Redesigning an antibody Fv against Vibrio Ferredoxin-1

The surface of Vibrio Ferredoxin-1 covered by this antibody Fv consisted mostly of loops. A cysteine-rich stretch presented arginines, small nonpolar side chains and exposed backbone, with a helical glutamate and a strand phenylalanine nearby.

Target sequence: MIHTVQIVPGDVQFEVTSGQTILSAVMSQNIAWPNRCRVGACGACLGKILQGDVSYDLEPVLSERERLEGWVFACLATPQSDIVLTLEG

Starting Fv: VH: QVQLQQSGPGLVKPSQTLSLTCGISGDSIANSINIVNWLRQSPSRGLEWLGRTVVYETVFNDYAVSMKSRITINPDTSRNQFSLQLNSVTPEDTAVYYCARDGLYPETGRLDPGGVWGRGTLVTVSS VL: QSVLTQPPSASGTPGQRVTISCSGSSSNIGRLGVNWYQQVPGKPPKLLIYYSDRRPSGVSDRFSGSKSGTSASLAISGLQSEDEADYYCEALEYSTSEEVFGGGTKLTVL

All structures and binding effects described here were predicted, not measured. Binder residues carry the prefix H: (heavy chain) or L: (light chain), and target residues have none. Numbering runs sequentially along each chain rather than following an antibody scheme. Each design was compared with its parent, the best design up to that point.

1. H:L111M, in CDR-H3, left predicted affinity about the same. Like leucine, methionine lay against A41 and made a backbone-to-backbone hydrogen bond with it, although L:R31 lost contact with P34. A similarly sized nonpolar side chain apparently served equally well, and the parent was kept.

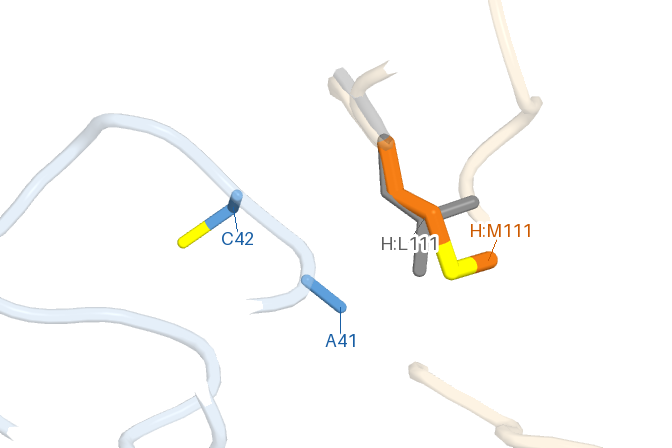
H:L111M beside A41 and C42, with the old side chain gray, the new one orange and target residues blue. The close-ups each come from a single predicted structure, whose polar contacts are dashed; the text follows the consensus of the predictions, so the two can differ.

2. H:I33V + L:Y51L + L:S97R came out far behind in the prediction and was discarded. In the parent, H:I33 had rested on A41, L:Y51 had grazed G43, and L:S97 in CDR-L3 had hydrogen-bonded to N35. The variant could not be placed reliably on the target. Arginine may have been too long and too positive for the serine's site, but its effect was not isolated.

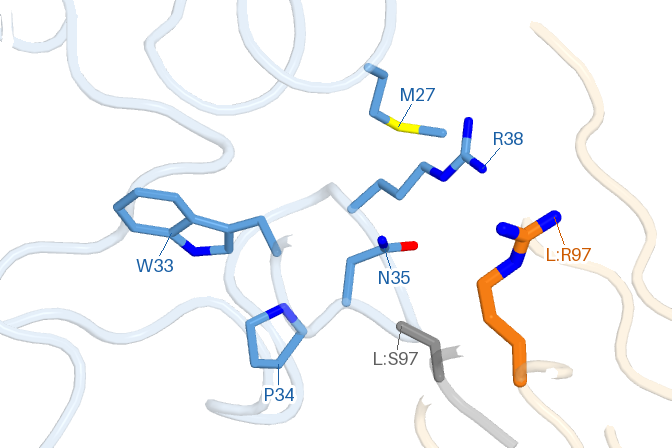
L:S97R with target residues M27, W33, P34, N35 and R38.

3. H:G114L + L:L32Q + L:Y94S was expected to enhance affinity and became the parent. In CDR-L3, serine retained the tyrosine's contact with P34 but gave up A32 and L87. In CDR-L1, glutamine brushed P34 and A44 instead of G43 and A44, while H:114 made no lasting contact in either form. R36 exchanged its salt bridge to H:D112 for one to L:E90, and L:L92 replaced L:R31 against P34. This rearrangement may have helped, though no single substitution could be credited.

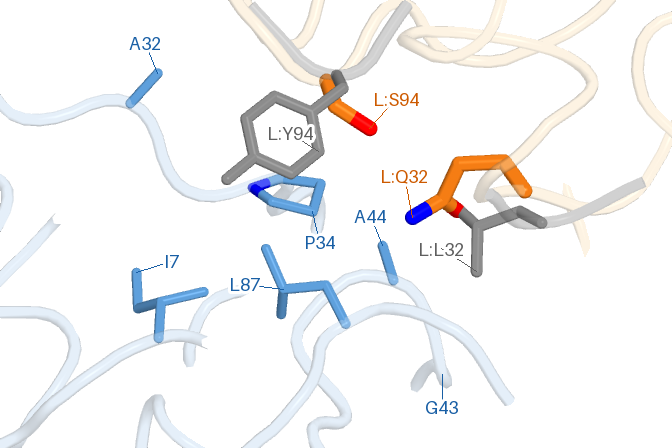
L:Y94S and L:L32Q near A32, P34, G43, A44 and L87.

4. H:Y56S, in CDR-H2, came out ahead in the prediction and was carried forward. Serine met V39 just as tyrosine had, so the contacts did not explain the gain. This small nonpolar patch seemed to have no need of an aromatic ring.

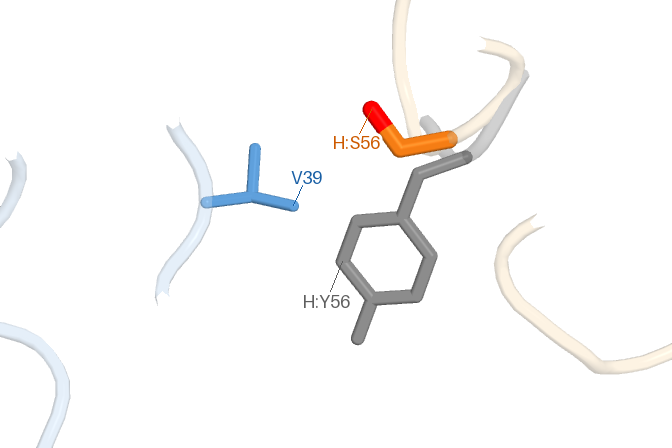
H:Y56S next to V39.

5. H:D112G made little difference to predicted affinity and was not retained. This CDR-H3 aspartate had already lost its salt bridge in design 3, and glycine likewise stayed clear of the target, so there was probably little to lose.

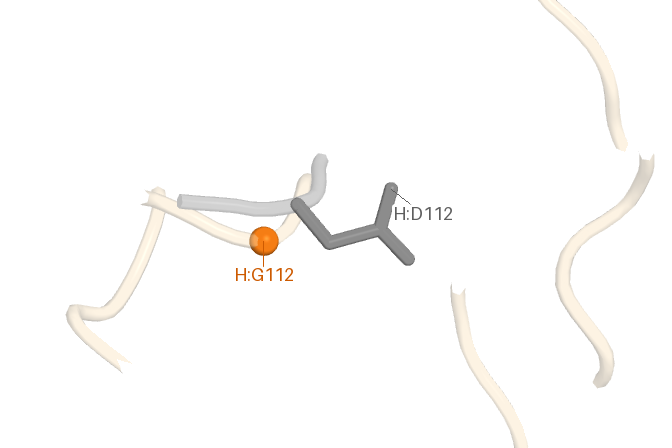
H:D112G, with no target residue near enough to be drawn.

6. With H:R110N, the Fv was expected to be a much weaker binder, and the parent stood. The CDR-H3 arginine had lain against C42 and F73, hydrogen-bonded to the V61 backbone and formed a salt bridge with E66. Asparagine, short and neutral, kept none of these interactions. Heavy-chain contacts with C37, V39 and A41 were also lost, suggesting that the arginine helped seat the neighbouring loops.

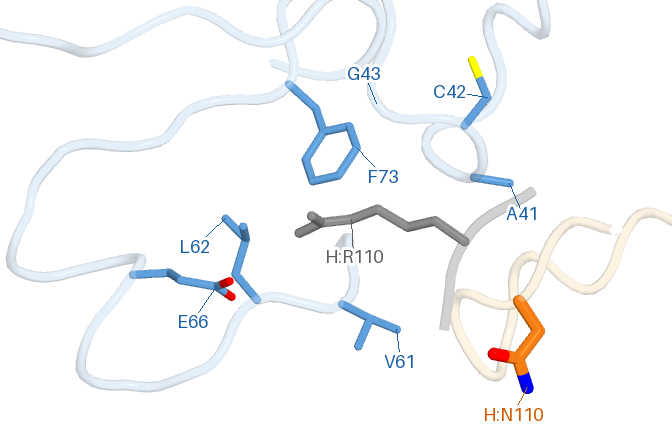
H:R110N with C42, V61, E66 and F73.

7. H:R110A + H:P113D + L:L92F was expected to reduce affinity sharply and was dropped. Alanine only skimmed A41 in place of the arginine's whole network. Aspartate, despite its complementary charge, lost the contact that the CDR-H3 proline had made with R36. In CDR-L3, phenylalanine added A44 to the leucine's P34 and R36 contacts, but L:Q32 lost a hydrogen bond that it made to the A44 backbone in the parent. Given design 6, removing the arginine probably contributed.

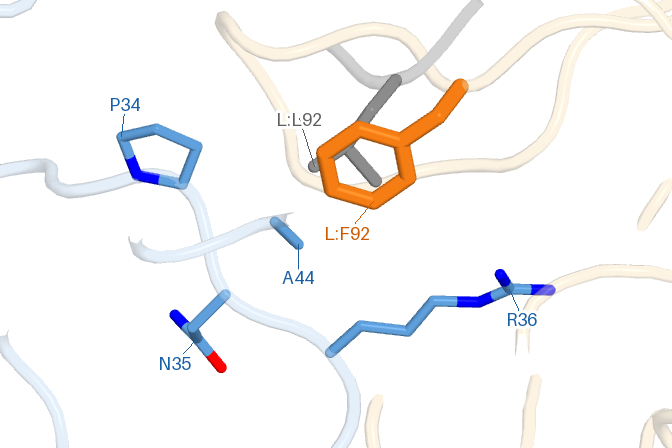
L:L92F among P34, N35, R36 and A44.

8. H:F60Y + L:L92Y + L:S94A fell far behind in the prediction and was set aside. H:Y60 in CDR-H2 still touched R38, and L:A94 still touched P34. L:Y92 reached N35 and A44 as well as P34 and R36, and hydrogen-bonded to the N35 backbone, yet the bond from L:Q32 to A44 again disappeared. An aromatic ring at L:92 may have crowded the site, although the other substitutions could have shared the blame.

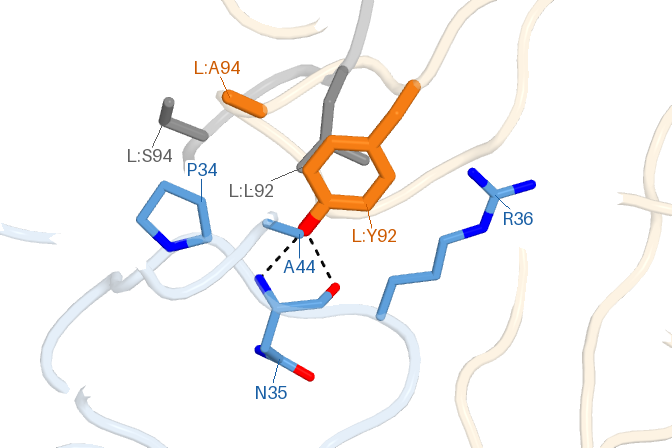
L:L92Y and L:S94A with P34, N35, R36 and A44.

9. H:V54P was expected to give a weaker binder and was not kept. The CDR-H2 valine had covered C37, whereas proline made no stable contact, and the Fv shifted on the target. H:F60 gained interactions with M27 and R38, and H:L111 with C42, but H:I33 left A41, H:S56 left V39 and H:R110 lost its bond to V61. Proline's restricted backbone probably reshaped the loop.

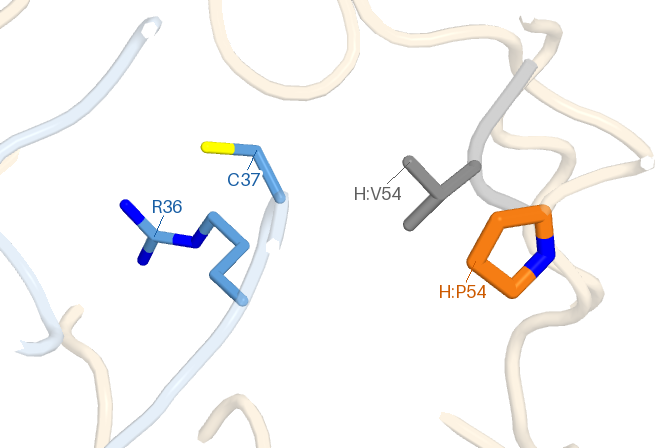
H:V54P beside R36 and C37.

10. L:L92M came out ahead in the prediction and became the new parent. Methionine preserved the contacts with P34 and R36 and extended to A44. Elsewhere, H:I35 gained contact with R36 and L:S97 lost a hydrogen bond to N35. The flexible, unbranched chain plausibly filled the space without disturbing the bond from L:Q32 to A44, which both designs with a ring here had lost.

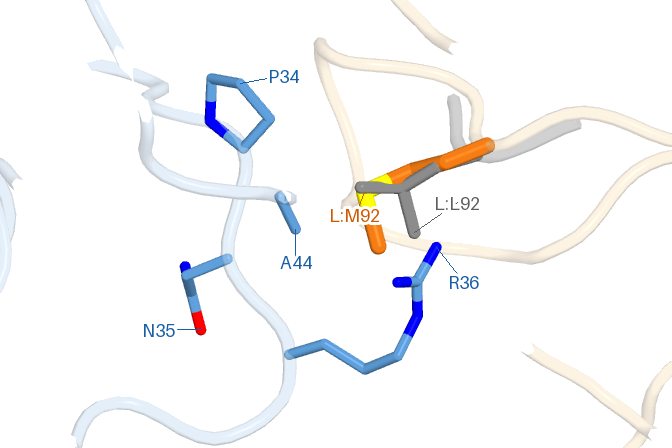
L:L92M among P34, N35, R36 and A44.

11. H:E107D + H:R110Y + L:M92L was expected to reduce affinity, so the parent remained. Neither acid at H:107 in CDR-H3 engaged the target, and tyrosine replaced none of the arginine's interactions. The return to leucine gave up A44 and undid the previous gain. A salt bridge from L:E90 to R36 and the restored bond from L:S97 to N35 apparently failed to compensate.

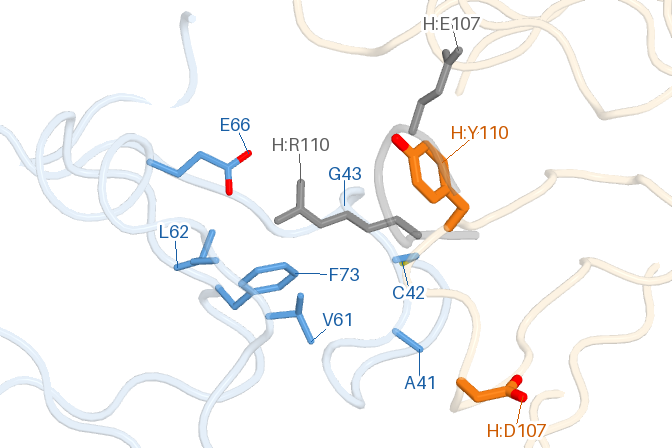
H:R110Y and H:E107D, shown with C42, V61, E66 and F73.

12. H:P113Y finished behind the parent in the prediction and was dropped. Proline had sat against R36, but tyrosine found no steady partner. H:D112 regained its salt bridge to R36 and L:S97 its bond to N35, while L:Q32 lost its bond to A44. The compact proline ring seemed to fit beside R36 better than a large aromatic group.

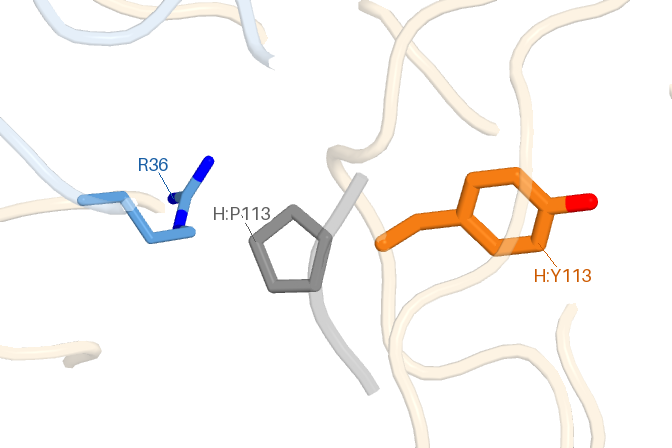
H:P113Y and target residue R36.

13. H:F60Y + H:P113Y + L:M92L was expected to be a weaker binder and was not adopted. H:Y60 added hydrogen bonds to R38 and the backbone of R36 and C37, and H:D112 engaged R36, C42 and G43. However, H:Y113 and H:I35 lost R36, L:L92 lost P34, and L:Q32 lost its bond to A44. The new polar contacts apparently did not outweigh two changes that designs 10 and 12 had already disfavoured.

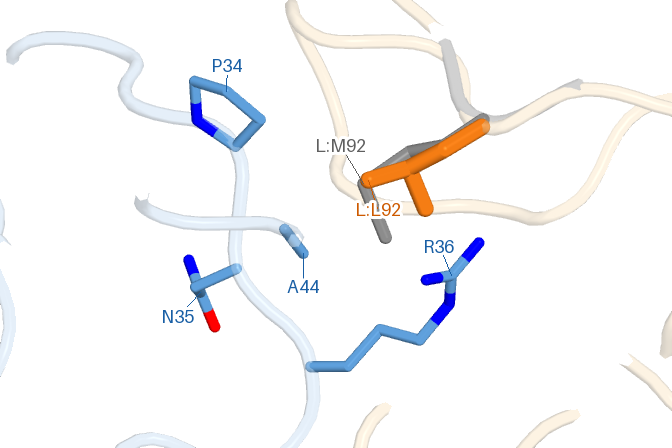
L:M92L with P34, N35, R36 and A44.

14. H:A30T came out level with the parent in the prediction and was not carried forward. Neither residue at this CDR-H1 position held a contact with the target, which probably explained the tolerance.

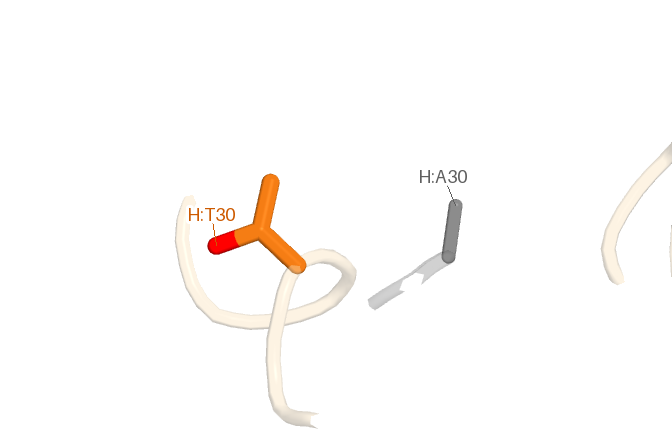
H:A30T, with the old binder laid onto the new pose and no target residue close enough to draw.

15. H:I35V + H:R52G + H:L111W was expected to reduce affinity greatly and was rejected. In the parent, H:I35 of CDR-H1 had touched R36 and C37, H:R52 of CDR-H2 had lain against R36 despite their like charges, and H:L111 had covered A41 and C42. No dependable binding mode emerged for the variant. Trimming side chains around R36 while adding bulk near A41 may have spoiled the fit, but the effects could not be separated.

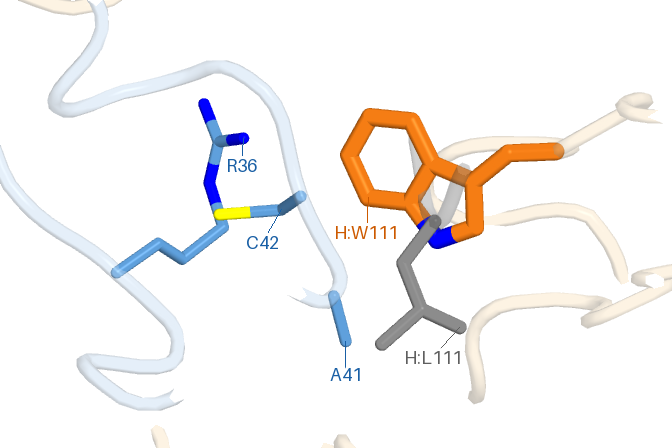
H:L111W near R36, A41 and C42, with the variant laid onto the parent's pose.

16. H:P113I came out behind in the prediction and was not kept. Isoleucine only grazed R36, although H:F60 gained contact with C37. Together with design 12, this suggested that proline's shape or backbone constraint mattered more than nonpolar character alone.

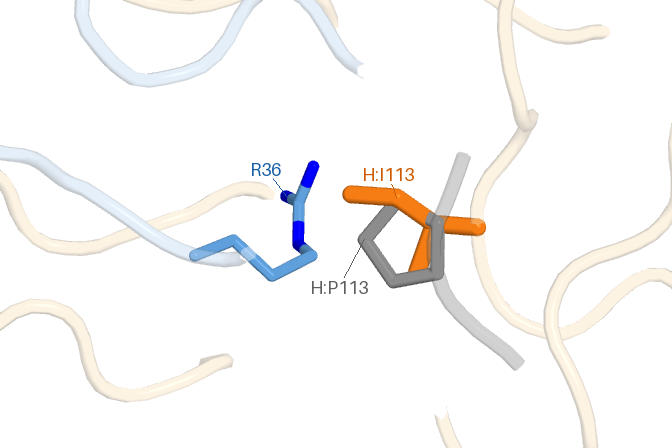
H:P113I beside R36.

17. H:R110Y alone was expected to make a far weaker binder, leaving the parent in place. Tyrosine settled on G43 instead of engaging C42, V61, E66 and F73. H:P113 also lost R36, while L:M92 gained N35. Like asparagine and alanine, tyrosine lacked the combination of reach and positive charge that this site appeared to need. The contacts did not clearly explain why design 11, which included this substitution, had suffered less.

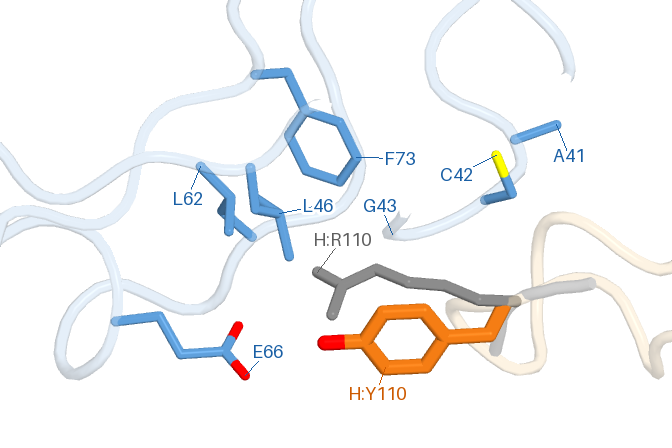
H:R110Y with C42, G43, E66 and F73.

The best design overall was design 10, carrying H:Y56S + H:G114L + L:L32Q + L:L92M + L:Y94S. It came out far ahead of the starting Fv in the prediction, and its interface was modelled with confidence.

Final Fv: VH: QVQLQQSGPGLVKPSQTLSLTCGISGDSIANSINIVNWLRQSPSRGLEWLGRTVVSETVFNDYAVSMKSRITINPDTSRNQFSLQLNSVTPEDTAVYYCARDGLYPETGRLDPLGVWGRGTLVTVSS VL: QSVLTQPPSASGTPGQRVTISCSGSSSNIGRQGVNWYQQVPGKPPKLLIYYSDRRPSGVSDRFSGSKSGTSASLAISGLQSEDEADYYCEAMESSTSEEVFGGGTKLTVL

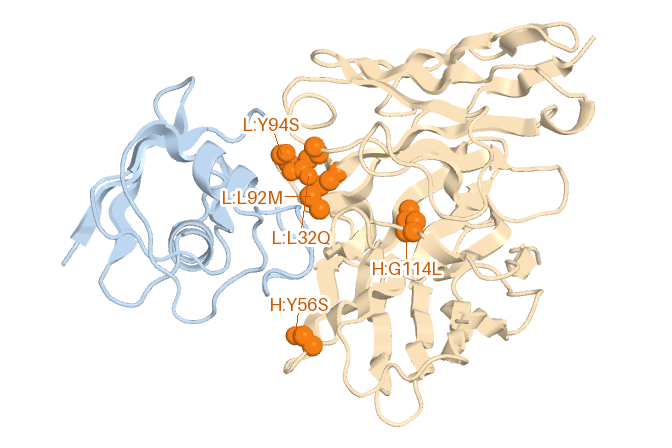
The final complex, with the target pale blue, the binder pale orange and side chains that differ from the start as orange spheres.

Against this target, the predictions favoured a long, positive arginine at H:110, spanning C42, F73, the V61 backbone and E66. Around P34, R36 and A44, they favoured proline at H:113 and flexible methionine at L:92, with valine at H:54 against C37 and a small serine at H:56 beside V39. L:Q32, L:S94 and H:L114 were supported only as a group. Leucine or methionine at H:111 maintained the backbone bond to A41, and the acidic H:D62 and L:E99 paired with R38 and R36, though neither was varied. The changes to avoid were replacing H:R110 or H:P113, putting proline at H:54 and, less certainly, placing an aromatic ring at L:92. Extra contacts did not reliably raise predicted affinity when existing ones were lost.